User: A phenylalanine on a loop stands out at this site on chorismate mutase from Mesoaciditogaceae. What surrounds it, and what meets it?

Target: MKSLKAIRGAIFVDEDTPEEIKRRTLQLMEKIYTANSMGDEEVVAVVFSVTKGIRSFNPATAFRESGHDLPLMCLQEADFEGAPLMVVRVMILANSEKSVNVYENGALSLKNGGRK

Starting minibinder, 85 residues: SNEISKELRELGKELMEALQNIDELSEKEKQKYFDRMIKAAEKMPDAGNLLEYIKQAREEENQKQALAIAIAVFLLFFGGSFDFN

In silico complex, binder last:
């Protein structure tokens, strides 16, 4: 039986331009959807965050414009000293059998445990 | 900073566990988590929008869904601080 899951993801962006923000957001979301065998019908909400320094485009707008009519939010991550920058993070609340987290374009380094 | 960071880190861990067990929370437990997030946000000078959002989420009819979304927002707001990516 499917139950509510919090599926997490993150991606580094290489620069703060609309084209890069859109490309990386869609790259991340495609990987999450594929890894979790997901469709929009299972999704309750998608919450994005951006680190300071990302201000050229809204990841939630990028995802909406790619054809997703869902509850979408984007917030700015709190600016704590030493925190990684140039990161788009996402949490997807979905009714799913799976909960596979996805880290792209170097964001695997954000996980504890030193994976390959 | 050191006392607040320890309290926020502990709260963040508890919120992640609560989110994974959201279907099993009583109404009293849900209100407790809303209260703890509100109190934490009140201590942060740059968290006014977060505080407002959580207060509004508490008033929603579907308390399970509202809490789940509020927890997600809270955890993402502090994402760089909690090391739970």
């Amino acid at each position: 039986m499917k139950s509510l899951k919090a599926i997490r993801g993150a991606i580094f962006v290489d620069e703060d331009t609309p084209e890069e923000i859109k490309r990386r957001t869609l790259q991340l979301m495609e990987k999450i959807y594929t890894a979790n065998s997901m469709g929009d019908e299972e999704v309750v909400a998608v919450v994005f965050s951006v680190t300071k320094g990302i201000r050229s485009f809204n990841p939630a707008t990028a995802f909406r414009e790619s054809g997703h009519d869902l509850p979408l939010m984007c917030l700015q991550e709190a600016d704590f000293e030493g925190a990684p920058l140039m990161v788009v993070r996402v949490m997807i609340l979905a009714n799913s059998e799976k909960s596979v987290n996805v880290y792209e374009n170097g964001a695997l380094s954000l996980k504890n445990g030193g994976r390959k | 900073s050191n006392e607040i960071s320890k309290e926020l880190r502990e709260l963040g861990k508890e919120l992640m566990e609560a989110l994974q067990n959201i279907d099993e929370l009583s109404e009293k437990e849900k209100q407790k988590y809303f209260d703890r997030m509100i109190k934490a946000a009140e201590k942060m000078p740059d968290a006014g929008n977060l505080l407002e959002y959580i207060k509004q989420a508490r008033e929603e009819e579907n308390q399970k869904q509202a809490l789940a979304i509020a927890i997600a927002v809270f955890l993402l707001f502090f994402g760089g601080s909690f090391d739970f990516n």

Model: That is target F80, beside strands bearing hydrophobic V47, M73, L75, M91 and L93 and charged R8 and R89. The binder lays its fourth helix across them. All structures and outcomes here are computed predictions, with nothing measured experimentally.

User: What does L19F do in the binder's first helix?

Model: This candidate is less likely to bind, by the model. Leucine rests against target L93, while phenylalanine also reaches L4, K5 and A6. Binder M16 loses target R8, so the ring may crowd the helix's fit. L19 stays.

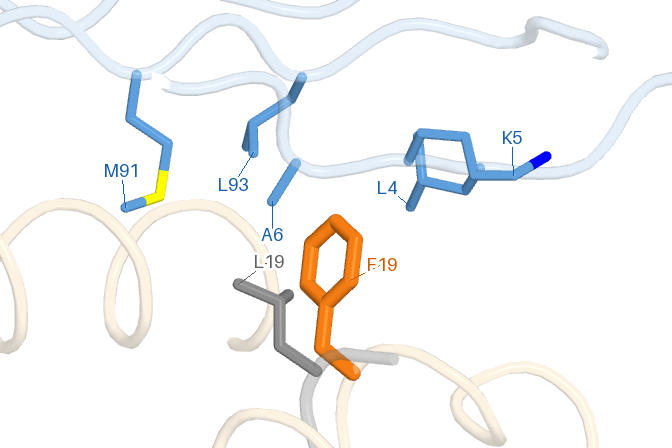
Binder L19F near target L4, K5, A6, M91 and L93, with the old side chain gray, the new one orange and the target's residues blue. These views use one predicted model apiece and draw its polar contacts as dashes; the text follows the consensus of the predictions, so the two can differ.

User: And S81Y, in the fourth helix?

Model: It is predicted to be tolerated, without gain, and is not kept. Serine and tyrosine both touch target F80, so the extra ring apparently adds little.

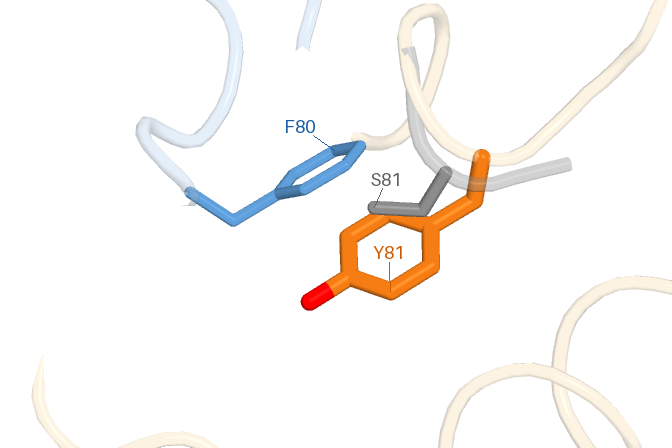
Binder S81Y beside target F80.

User: What about D46Q, in a binder loop?

Model: The mutation is predicted to be advantageous, giving the best design so far. Aspartate has no stable contact, whereas glutamine meets target A78 and D79 and hydrogen bonds to the D79 backbone. A longer, neutral side chain that can donate a hydrogen bond probably suits this acidic loop.

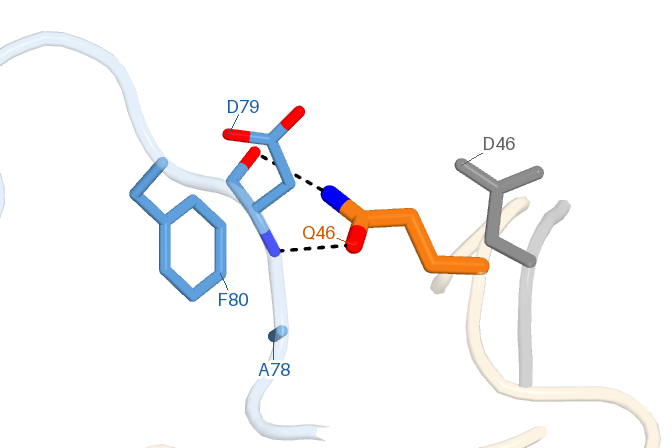
Binder D46Q with target A78, D79 and F80.

User: Suppose A68I, F77L, F78M and F84Y come together?

Model: They are predicted to be severely damaging and are dropped. Beforehand, binder F77 lies against target L75 and A78, binder F78 meets target F80, and binder A68 and F84 make only faint contact. The candidate cannot be placed reliably on the target. Losing the rings at 77 and 78 may matter, but no mutation is isolated.

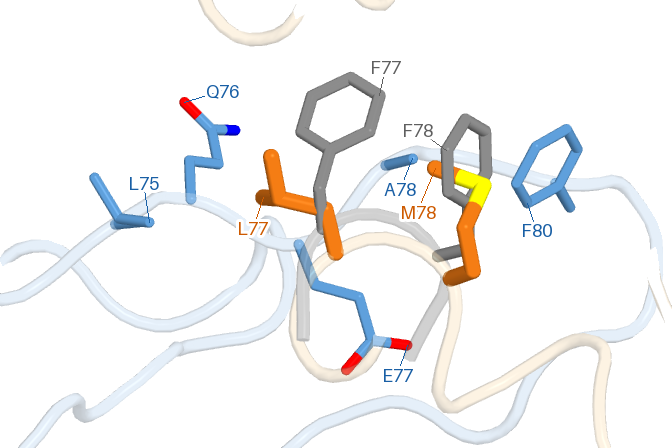
Binder F77L and F78M with target L75, E77, A78 and F80.

User: How does S81A fare?

Model: The candidate is about as likely to bind, by the model, so serine stays. Alanine turns a glancing contact with target F80 into a steadier one, to no evident benefit.

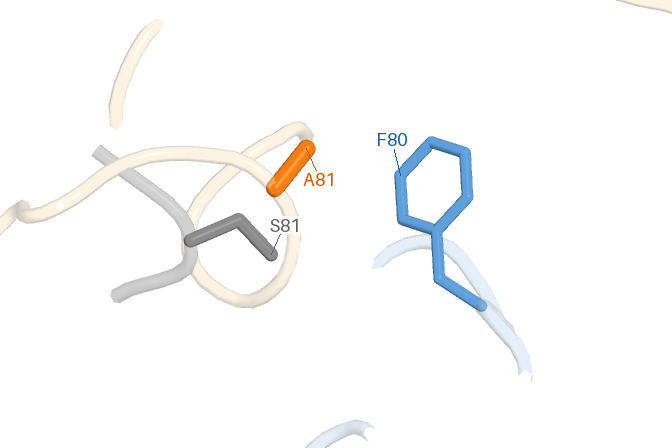
Binder S81A beside target F80.

User: And V73A, G79A, G80P and S81A together?

Model: This candidate is more likely to bind, by the model, and becomes the best design so far. Where the glycines only graze the target, binder A79 now meets target R89, and binder P80 nestles against target E77, F80 and A83. Binder A73 keeps target M73 but gives up V47, which binder A72 picks up. Replacing flexible glycines may steady the helix end. S81A alone changes little, and the other mutations' shares cannot be separated.

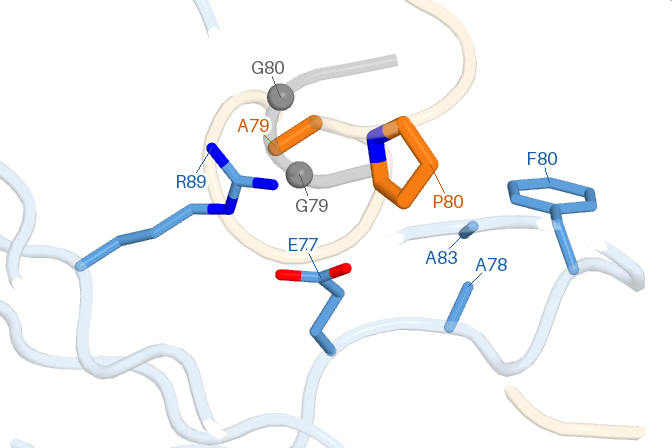
Binder G80P and G79A with target E77, F80, A83 and R89.

User: What happens with I22M, A73V, L76M and F78P?

Model: Binding becomes much less likely, by the model, and the set is discarded. Binder M22 loosens from target L4, and M76 loses target F48 and S49, although V73 adds target V47 and L75. Binder P78 hardly reaches target F80, and binder M44 loses it too. Proline removes a ring and may distort the helix, a plausible but unisolated cause.

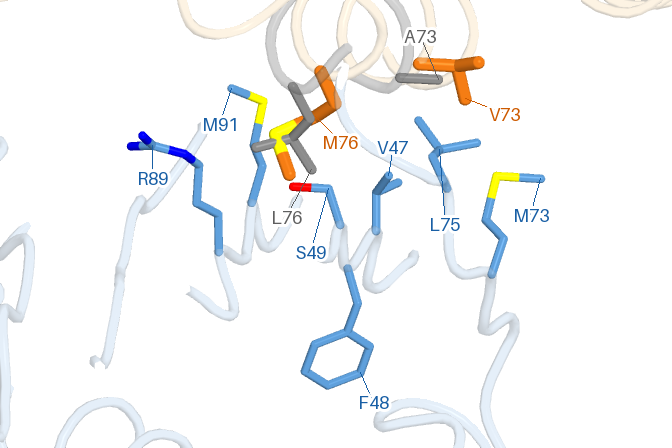
Binder L76M and A73V with target V47, F48, S49, M73, L75 and M91.

User: What of Q65K, in the fourth helix?

Model: The model leaves the likelihood of binding about level, so Q65 remains. Both residues lean on target V44, presumably through their similar carbon stems.

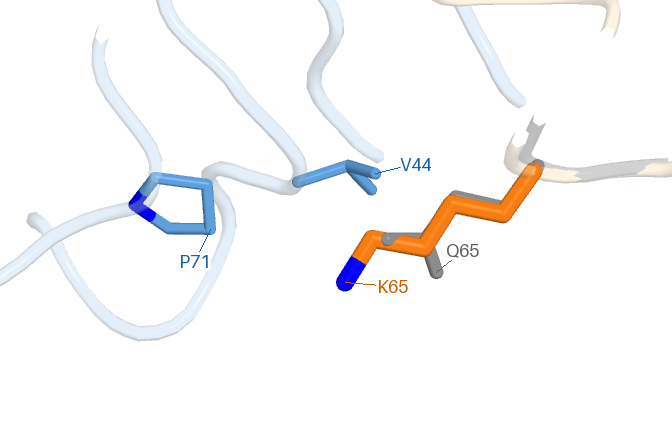
Binder Q65K near target V44 and P71.

User: How about M16Q, I22K, A73V and P80K?

Model: The combination is predicted to be damaging and is not kept. Binder K22 trades target L4 for S3, and K80 loses target E77 while gaining G82. Binder position 16 remains marginal, and V73 again adds target V47 and L75. Losing a hydrophobic contact or proline's rigidity could each be responsible.

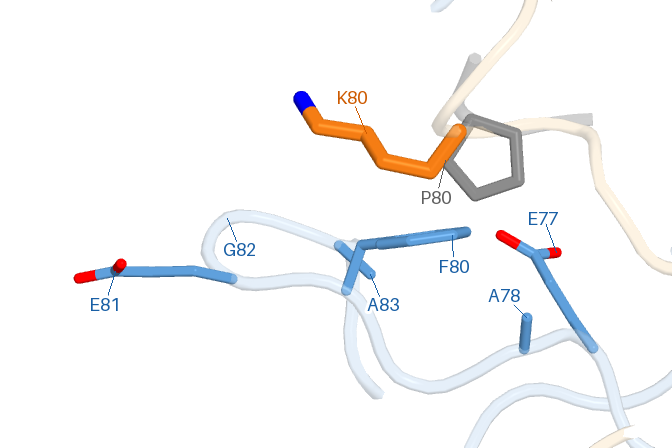
Binder P80K with target E77, F80, G82 and A83.

User: And Q46S, Y53E, A79Q and P80W?

Model: By the model, this candidate is less likely to bind, so it is set aside. Binder S46 and W80 lose the steady hold their predecessors have on the target loop, while E53 still touches target M73. Binder Q79 leaves target R89 to hydrogen bond with E77 and the A78 backbone, which apparently cannot offset the losses.

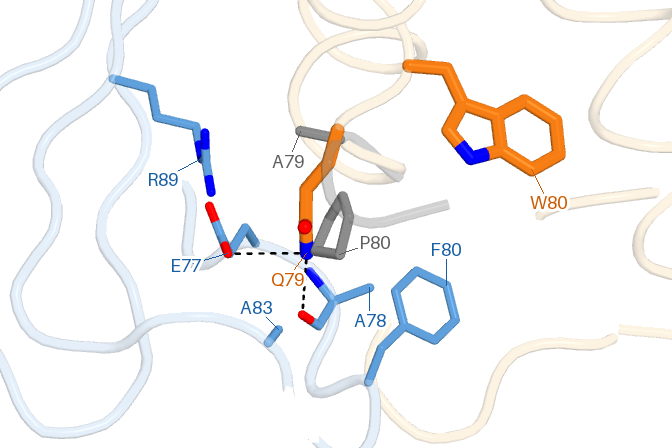
Binder A79Q and P80W with target E77, A78, F80, A83 and R89.

User: What does E60D do, in a binder loop?

Model: It is predicted to be tolerated but is not adopted. Neither residue has a lasting target contact, and the charge is unchanged.

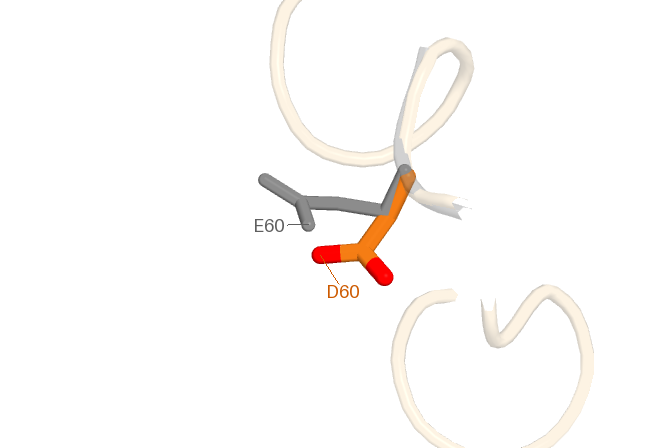
Binder E60D, with no target residue close enough to draw.

User: What comes of Q46I, Y53R, A72G and A73I?

Model: Together they are predicted to be very damaging and are rejected. Binder I46 cannot make glutamine's hydrogen bond, and R53 only skims target M73. Binder G72 largely gives up alanine's contacts with target V47, M91 and L93, although I73 adds target L75. Glycine may also weaken the helix, but the blame cannot be assigned.

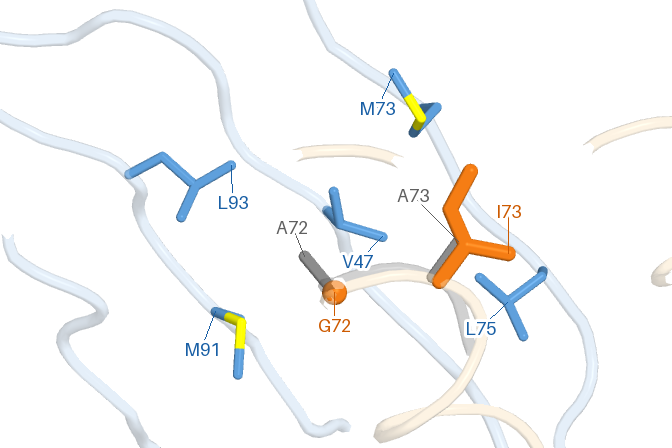
Binder A73I and A72G with target V47, M73, L75, M91 and L93.

User: And Q65I, A68V, L75Q and F84Y?

Model: This set is predicted to be tolerated, with no advantage, and is not kept. Binder V68 settles against target L4 and L93, while I65 eases off target V44. Binder Q75 and Y84 retain target M91 and R8, respectively. Gains and losses may cancel, and F84Y seems unlikely to explain the earlier loss by itself.

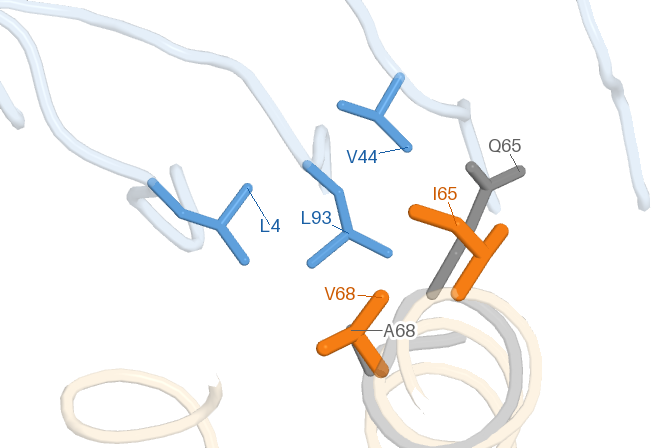
Binder A68V and Q65I with target L4, V44 and L93.

User: What about F82V, at the end of the fourth helix?

Model: It is predicted to be advantageous and gives the best design so far. Neither residue steadily touches the target, so direct contacts do not explain this. Binder F84 gains target R89 and M91, and binder M16 gains M91, while binder L75 and L76 lose M91 and A72 loses L93. The smaller side chain may let the binder's tail settle differently.

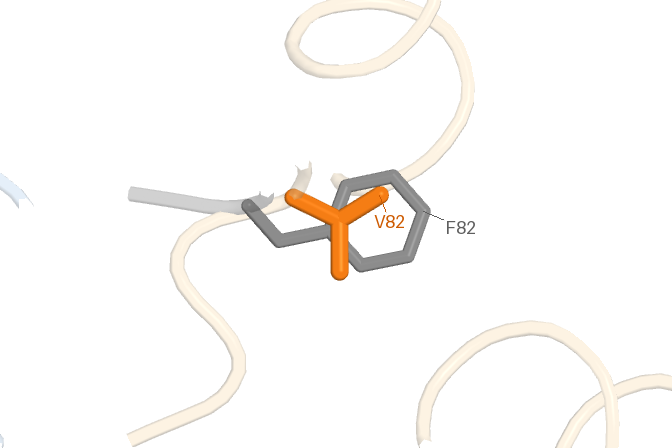
Binder F82V, with no target residue close enough to draw.

User: How does A73F do?

Model: The candidate is about equally likely to bind, by the model, and alanine stays. Phenylalanine firms up faint contacts with target V47, M73 and L75, but binder Y53 loses M73. The patch seems to have room for a ring without rewarding it.

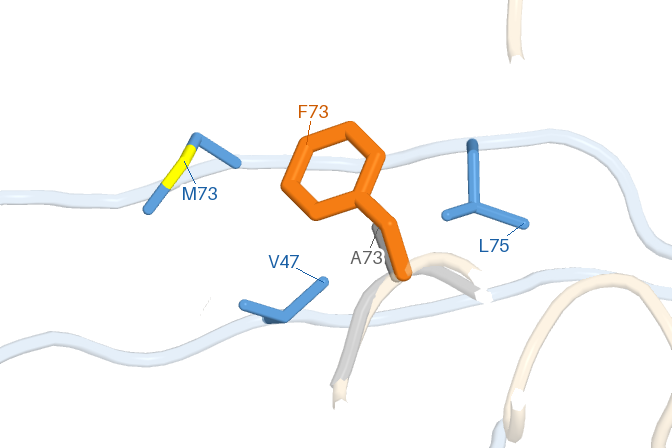
Binder A73F with target V47, M73 and L75.

User: And L19Q?

Model: Glutamine is predicted to be tolerated, though L19 is retained. It keeps target A6 and loses M91. Given the result with phenylalanine, ring bulk may matter more here than polarity.

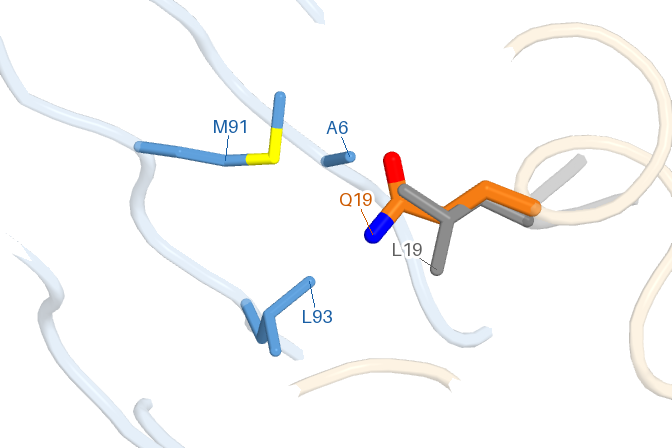
Binder L19Q with target A6, M91 and L93.

User: What do M44Q, F77D, P80A and F84H do?

Model: They leave the candidate far less likely to bind, by the model, and are dropped. Binder D77 keeps the backbone hydrogen bond to target A78 but loses the ring's contact with target L75, and puts a negative charge near an acidic loop. Binder Q44 and A80 slip from target F80, and H84 only brushes target R8 and R89. Several anchors weaken at once, so none can be singled out.

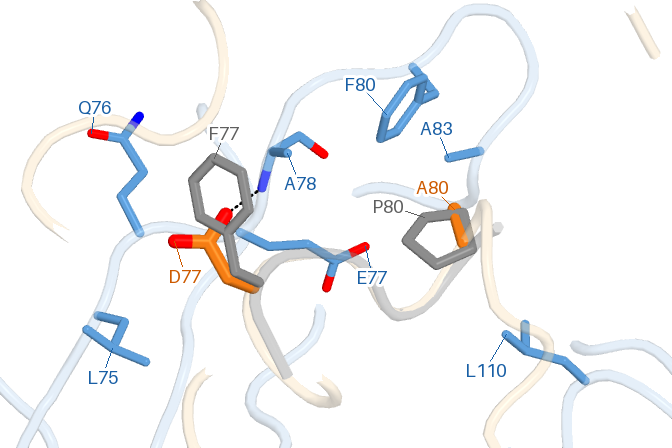
Binder F77D and P80A with target L75, E77, A78, F80 and A83.

User: Which design is best overall, and what does this target want?

Model: The F82V candidate, which also carries D46Q, V73A, G79A, G80P and S81A. By the model it is far more likely to bind than the start, and its interface is confidently predicted.

Final design: SNEISKELRELGKELMEALQNIDELSEKEKQKYFDRMIKAAEKMPQAGNLLEYIKQAREEENQKQALAIAIAAFLLFFAPAVDFN

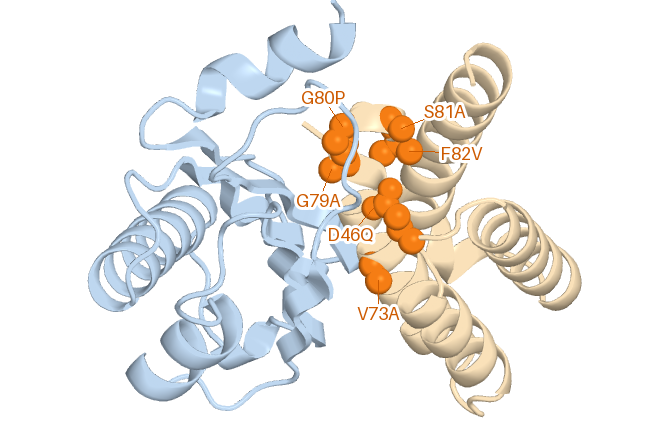
The whole final complex, with the target pale blue, the binder pale orange and side chains that differ from the start as orange spheres.

The predictions favor a hydrophobic helix face over the target's strands, with binder I69, A72 and L76 covering A45, V47, M91 and L93, and binder F77 on target L75. Around target F80 they favor nonpolar binder M44, F78 and P80, while binder Q46 offers a neutral hydrogen bond donor to the target D79 backbone. In the tail, aromatic binder F84 and polar N85 engage target R8 and R89, and valine is preferred to phenylalanine at binder 82.

Binder positions 60, 65, 73 and 81 accept some variation. The predictions disfavor phenylalanine at binder 19 and, on evidence from combined mutations only, glycine at 72, removing the rings at 77 or 78, and replacing Q46 or P80. Added bulk and extra contact do not by themselves make predicted binding more likely.